Q: The target is a putative bacterial pre-16S rRNA nuclease: MRIMGLDIGSHTIGIAISDELGLTAQALKTLRRRSMDEDLRELLEIIAQFRIEKLVVGLPRNMDGTLGKQADGVLQWIKAAEKRINLPTLTWDERLSTVEASRVLLQADLSRKKRRKVIDKLAAVLILQGYLNQIRKHQNGSLPST

The starting design is a 78-residue minibinder: NKKRERAQRRLRRLLRRLKRKAEATDDEEEKIDLIVQALAQIQVFNYENGIPSPLENDDPEIRKLGRILMEMLRRAAQ

In silico complex, binder last:
Amino acid sequence: MRIMGLDIGSHTIGIAISDELGLTAQALKTLRRRSMDEDLRELLEIIAQFRIEKLVVGLPRNMDGTLGKQADGVLQWIKAAEKRINLPTLTWDERLSTVEASRVLLQADLSRKKRRKVIDKLAAVLILQGYLNQIRKHQNGSLPST
Amino acid sequence: NKKRERAQRRLRRLLRRLKRKAEATDDEEEKIDLIVQALAQIQVFNYENGIPSPLENDDPEIRKLGRILMEMLRRAAQ
Repeated sequence: MRIMGLDIGSHTIGIAISDELGLTAQALKTLRRRSMDEDLRELLEIIAQFRIEKLVVGLPRNMDGTLGKQADGVLQWIKAAEKRINLPTLTWDERLSTVEASRVLLQADLSRKKRRKVIDKLAAVLILQGYLNQIRKHQNGSLPST
Repeated sequence: NKKRERAQRRLRRLLRRLKRKAEATDDEEEKIDLIVQALAQIQVFNYENGIPSPLENDDPEIRKLGRILMEMLRRAAQ
């Protein structure tokens, strides 16, 4: 089962995909957002090409755990996308992956410009890999990982 | 802690493979994607084990691979 991870930003959509076994996430691309229709057409092409069977979308929360305007934008995006993308879709808490991505880049001593270029790719992979690791843990208690 | 050790061995093998692929490609975007995948794997493993940094891990080979991957990222990202 191939799973797609999405980081829905203001100006970009970060895209990661899993292997066919759903074990490891890798970066695929970053879309520059244009219109909902154009963005969804491109996502549907990727879904068909890789035979994606599930979406995992990062859901940004405020540091106090509440949903803010960014989370509302993502939830609205999901609601609109469900009209065109007929796949199971989950949200994944993005707070920790975004913080961890920044921590990684600060330890690499990269400039702020280089950090931004890489952060979008890293965030999508972290979202998807976090989800994949969680489902593997639950399955390993009862069934083989797939 | 046998489960953690097996997960660490799997992580080491994956990191070595991703590093070799990243070194072999001349496509800058593919190289960055492979390095990002590798760093993300370290980060998720460390986070699940209470280690906040991808450059810190109980396993010295994983620490070394993390430093190498960060240096490769610095060069590739220019």

How does it sit on the target?

A: All the structures and binding effects here are computed, not measured. The binder's second helix supplies most of the interface. Its E29 and D33 form salt bridges with target K121, its V36 and A40 meet the patch around target L122, V125 and L126, and its Q41 and E48 hydrogen-bond to target Q129 and N133. The following loop and third helix lie against target V104, A108 and L110.

Q: Binder V44, in the second helix, rests against target Q129. What does V44→H do?

A: Predicted affinity decreases sharply. Histidine still meets Q129 and hydrogen-bonds to the backbone of target L126, but burying a larger, polar ring probably costs more than that bond returns.

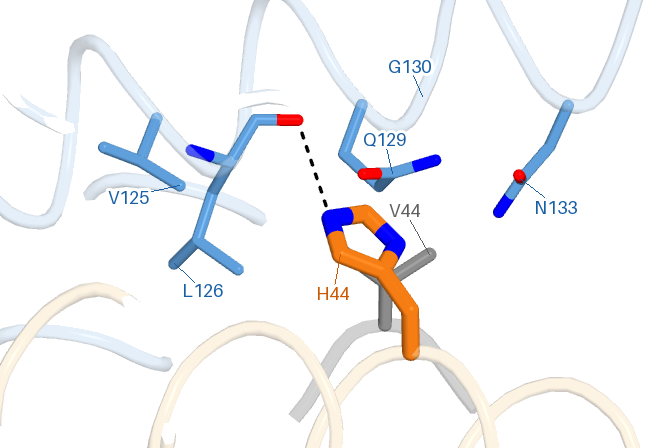
V44→H near target L126 and Q129, with the old side chain gray, the new one orange and target residues blue. The close-ups each come from a single predicted structure, whose polar contacts are dashed; the description keeps to bonds found in a majority of the models.

Q: On the same helix, D33 touches target A27 as well as pairing with K121. How does D33→F fare?

A: The mutant ranks worse. Phenylalanine contacts target A27, K121 and L122, but the salt bridge goes and the binder shifts, losing contacts along the helix. A bulky ring seems a poor substitute for a compact polar partner to the lysine.

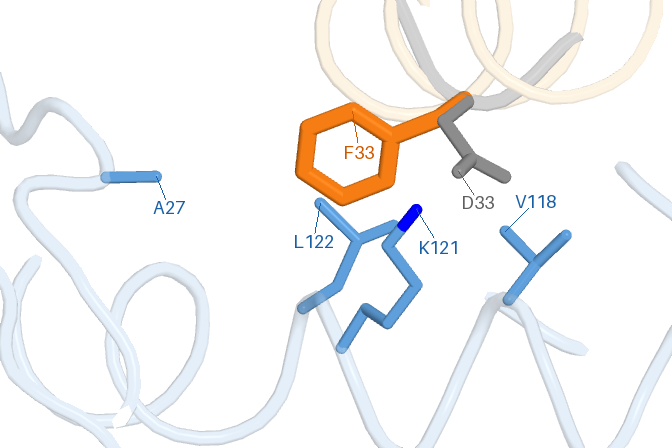
D33→F by target A27, K121 and L122, with the old binder laid onto the new pose.

Q: Farther along, binder Y47 lies against target L96. What about Y47→R?

A: Predicted affinity increases, making this the running best. Arginine trades the L96 contact for a salt bridge with target E100, so a complementary charge is apparently worth more here than aromatic packing. Binder R74 also gains contact with target D109.

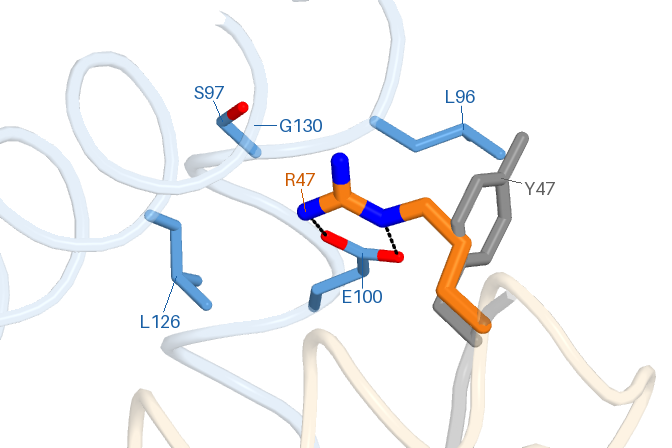
Y47→R beside target L96 and E100.

Q: First-helix L14 only grazes target T24, while D33 meets target A27 and K121. What if L14→V and D33→Y come together?

A: The pair ranks far worse than the running best. Valine touches target L23, tyrosine lies against target V118, K121 and L122 without a salt bridge, and the binder moves. The resemblance to D33→F makes the ring a suspect, though neither replacement is isolated.

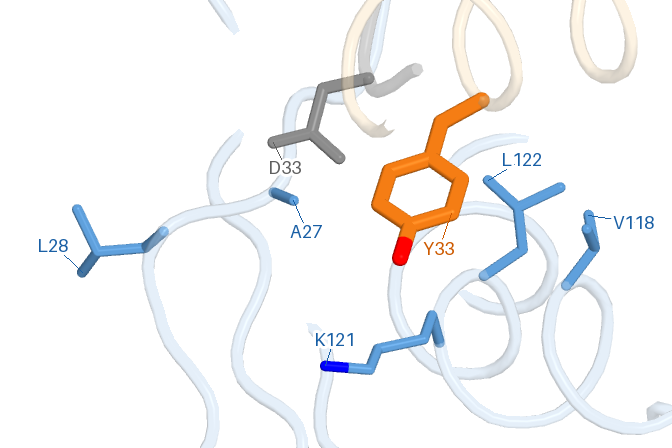
D33→Y among target V118, K121 and L122.

Q: Early in the second helix, E29 also pairs with target K121. What happens with E29→L?

A: It is predicted to bind far worse. No reliable placement of the binder emerges, so leucine's contacts are unknown. Removing a negative charge beside K121 is a plausible cause.

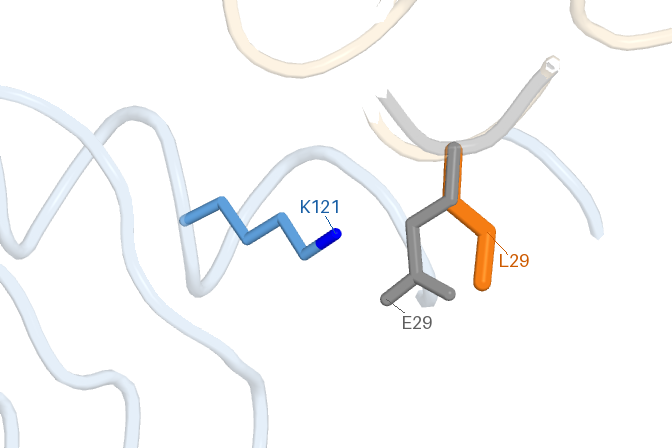
E29→L near target K121, with the mutant laid onto the earlier design's pose.

Q: In the binder's loop, P54 sits against target V104. And P54→W?

A: Predicted affinity is about unchanged, so proline stays. Tryptophan hydrogen-bonds to target Q107 instead, perhaps exchanging one modest contact for another.

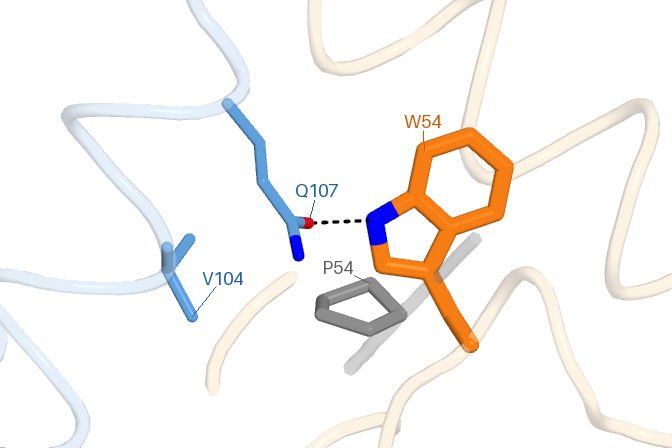
P54→W alongside target V104 and Q107.

Q: Second-helix L39 touches target V104 too. How does L39→I compare?

A: It ranks about level and is not kept. Isoleucine preserves the V104 contact, as suits a similar hydrophobic side chain. A salt bridge appears between binder E28 and target K114, while binder V44 loses target L126.

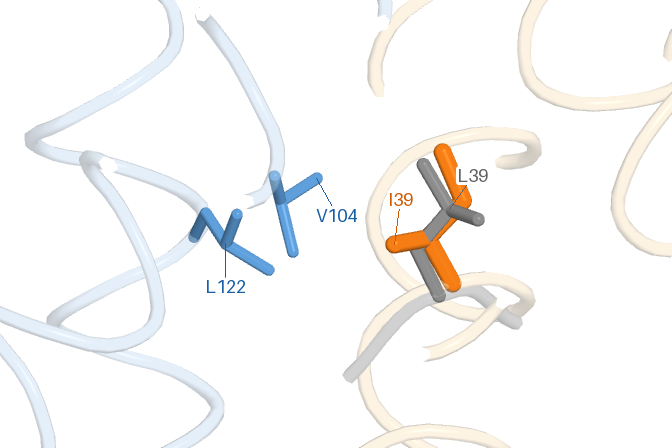
L39→I near target V104 and L122.

Q: Binder D33 contacts target A27 and K121, and loop residue P52 brushes target R103. What comes of D33→Y with P52→A?

A: Predicted affinity decreases greatly, and the modelled arrangement is too uncertain to read contacts from. This fits the earlier trouble with rings at position 33, although losing proline's rigidity could also contribute.

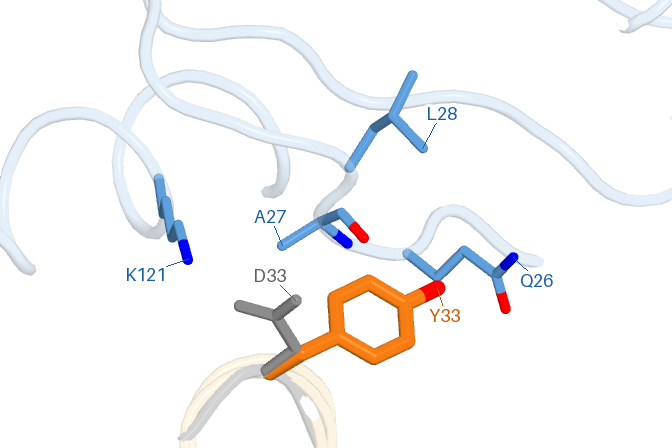
D33→Y near target A27 and K121, with the mutant placed on the earlier design's pose.

Q: Back at binder L39, against target V104, what does L39→M do?

A: This mutant ranks worse. Methionine still reaches V104, but binder D33 loses target A27 and V44 loses target L126. Since isoleucine is tolerated, the site may prefer a branched side chain to a long, flexible one.

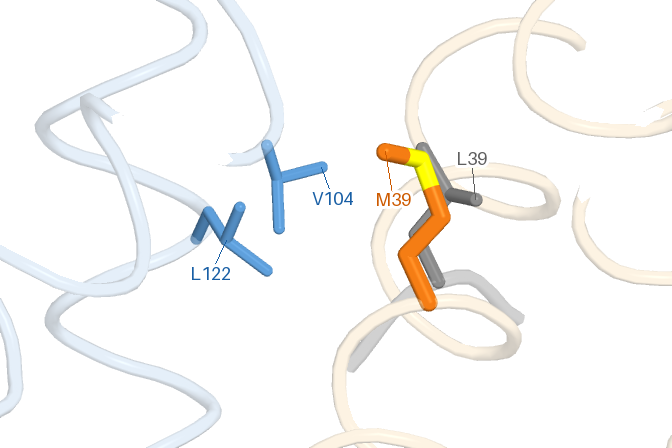
L39→M beside target V104 and L122.

Q: Second-helix Q37 lies on target strand residues A25 and Q26. What about Q37→R?

A: The replacement is predicted to bind far worse. Arginine hydrogen-bonds to Q26 but leaves A25. Its length and charge may fit this strand poorly, though the contacts hardly explain so large a drop.

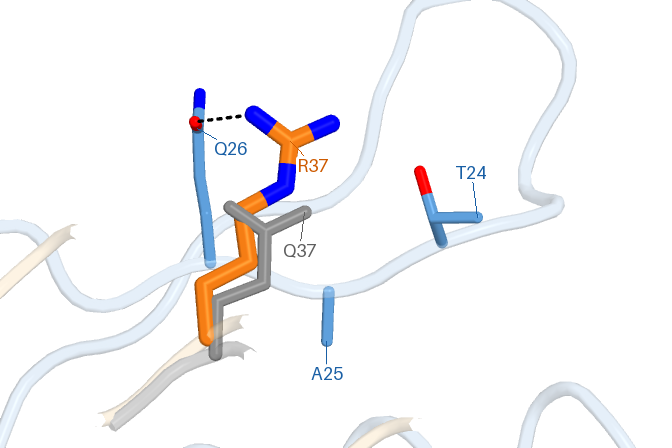
Q37→R by target T24, A25 and Q26.

Q: Q78, at the binder's C-terminus, only skims target K114. How does Q78→M fare?

A: It ranks about the same, and glutamine stays. Methionine is just as marginal a neighbour of K114, which probably leaves its hydrophobic surface unused.

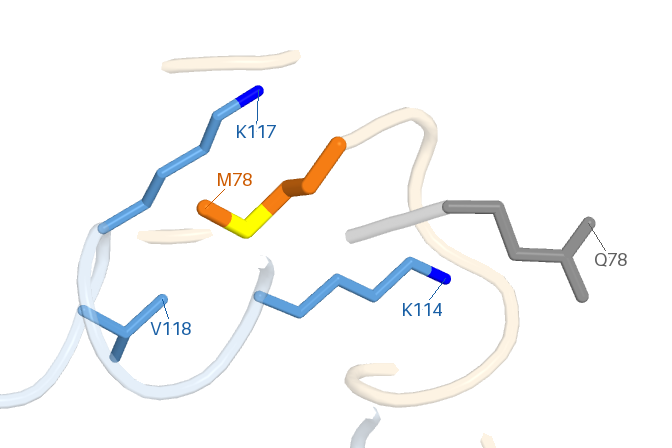
Q78→M near target K114, K117 and V118.

Q: In the third helix, L73 touches target L110, while A77 touches target K114 and hydrogen-bonds to it through its own backbone. What do L73→E and A77→G do together?

A: Predicted affinity decreases steeply. Neither new residue keeps a consistent contact, and the binder shifts. A charge facing leucine and a helix-loosening glycine could each be costly, but their effects cannot be separated.

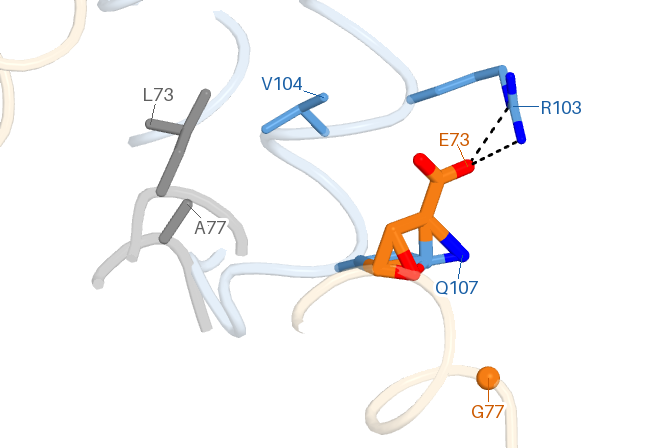
L73→E and A77→G with target R103, V104 and Q107, the old binder laid onto the new pose.

Q: Binder A77, with those contacts to target K114, is next replaced alone. What does A77→L give?

A: The mutant ranks better and becomes the running best, carrying R47 and L77. The backbone hydrogen bond goes, but leucine reaches target L110 and V118 as well as K114. It likely covers a hydrophobic patch that alanine is too short to fill.

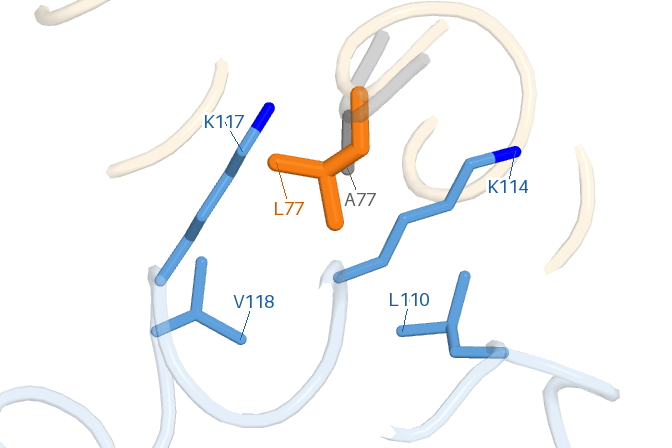
A77→L among target L110, K114 and V118.

Q: In the second helix, V36 meets target K121 and L122, and A40 meets target V125 and L126. What about V36→I with A40→G?

A: Predicted affinity increases, and both replacements join the running best. Isoleucine keeps valine's contacts and adds target A27 and V118, while glycine only grazes target L122, V125 and L126. Growing one side chain while shrinking its neighbour a turn away may seat the helix better, but neither can be credited alone.

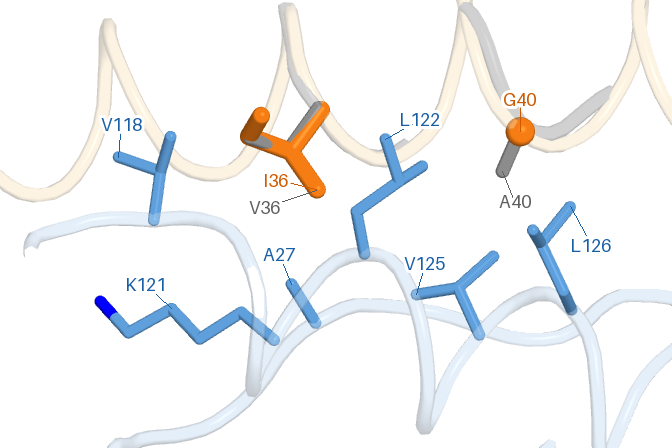
V36→I and A40→G facing target A27, V118, K121, L122, V125 and L126.

Q: A turn farther on, binder Q43 contacts target E100, V104 and L126. And Q43→I?

A: Predicted affinity holds about steady, so glutamine remains. Isoleucine adds target L122, but binder L39 loses target V104 and Q37 loses its hydrogen bond to the target's A25 backbone. The gain and losses may cancel.

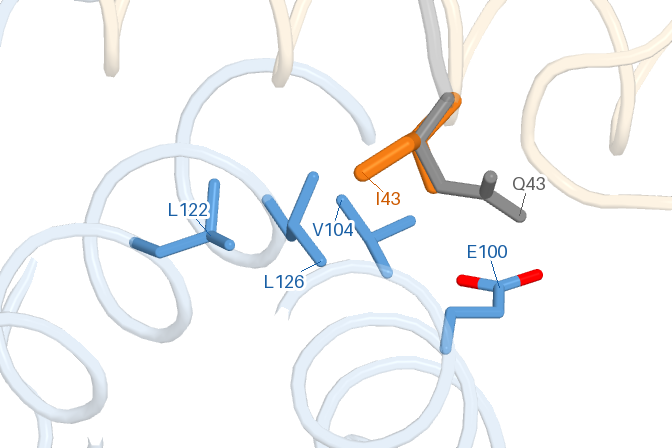
Q43→I amid target E100, V104, L122 and L126.

Q: First-helix K3 has no lasting contact with the target. What does K3→E do?

A: The ranking hardly moves, and the replacement is not kept. Glutamate finds no regular partner either, presumably why reversing the charge matters little.

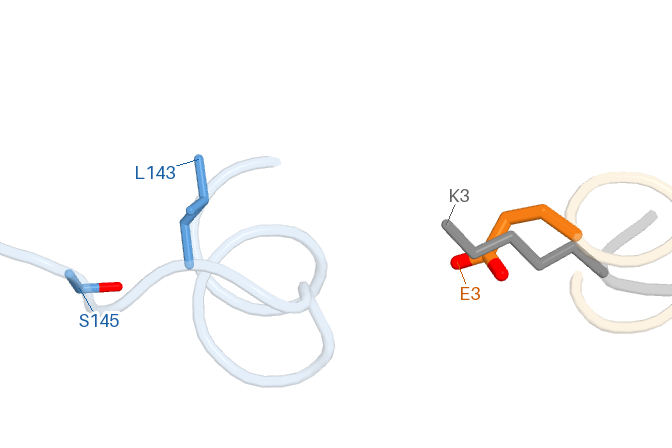
K3→E with target L143 and S145.

Q: Binder D33 still lies against target A27 and forms its salt bridge with K121. How does D33→N compare?

A: It is predicted to bind about equally well, and aspartate stays. Asparagine keeps A27 and hydrogen-bonds to K121 and the backbone of target L28. Set beside the aromatic replacements, this suggests that small size and polarity matter more here than charge itself.

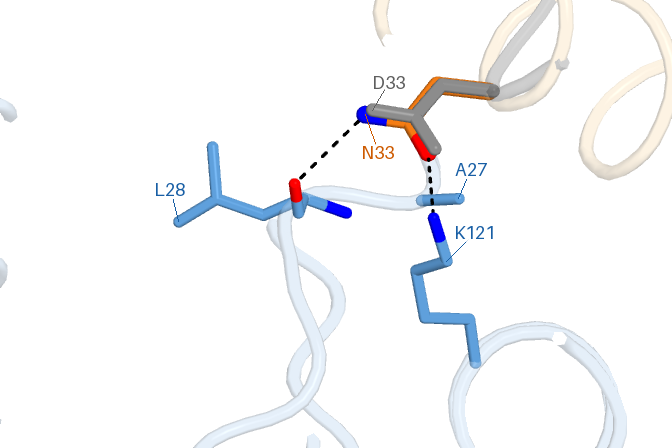
D33→N beside target A27, L28 and K121.

Q: Third-helix R74 hydrogen-bonds to the backbone of target A108 and lies along A108, D109 and L110. What happens with R74→L?

A: Predicted affinity decreases. Leucine retains only L110, probably because it lacks both arginine's reach and its hydrogen-bond donors.

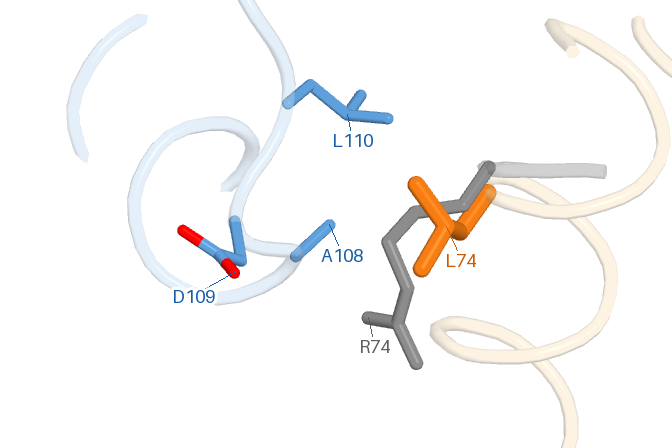
R74→L near target A108, D109 and L110.

Q: Which design ranks best overall?

A: The one carrying V36→I, A40→G, Y47→R and A77→L, which ranks far better than the start and has a confidently predicted interface: NKKRERAQRRLRRLLRRLKRKAEATDDEEEKIDLIIQALGQIQVFNRENGIPSPLENDDPEIRKLGRILMEMLRRALQ

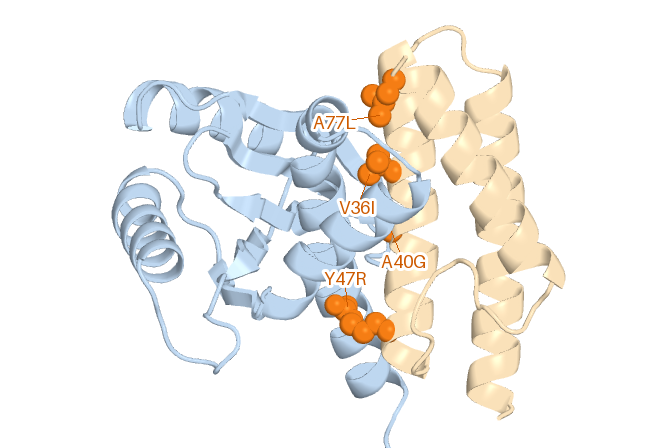
The whole final complex, with the target pale blue, the binder pale orange and side chains that differ from the start as orange spheres.

Q: What does this target want from a binder?

A: The predictions favor a hydrophobic centre bordered by polar partners, supplied by the second and third helices. Branched side chains suit the centre: binder I36, paired with G40, against target V118 and L122; leucine or isoleucine at 39 against target V104; a compact V44 by target L126; and L73 and L77 over target L110.

Around it, they favor binder E29 and a small polar residue at 33 for target K121, Q37 along the target's A25 strand, R47 for target E100, and R74 for the target's A108 backbone.

They disfavor rings at binder positions 33 and 44, arginine at 37, methionine at 39, leucine at 29 or 74, and E73 combined with G77. The replacements at 3, 43, 54 and 78 make little predicted difference.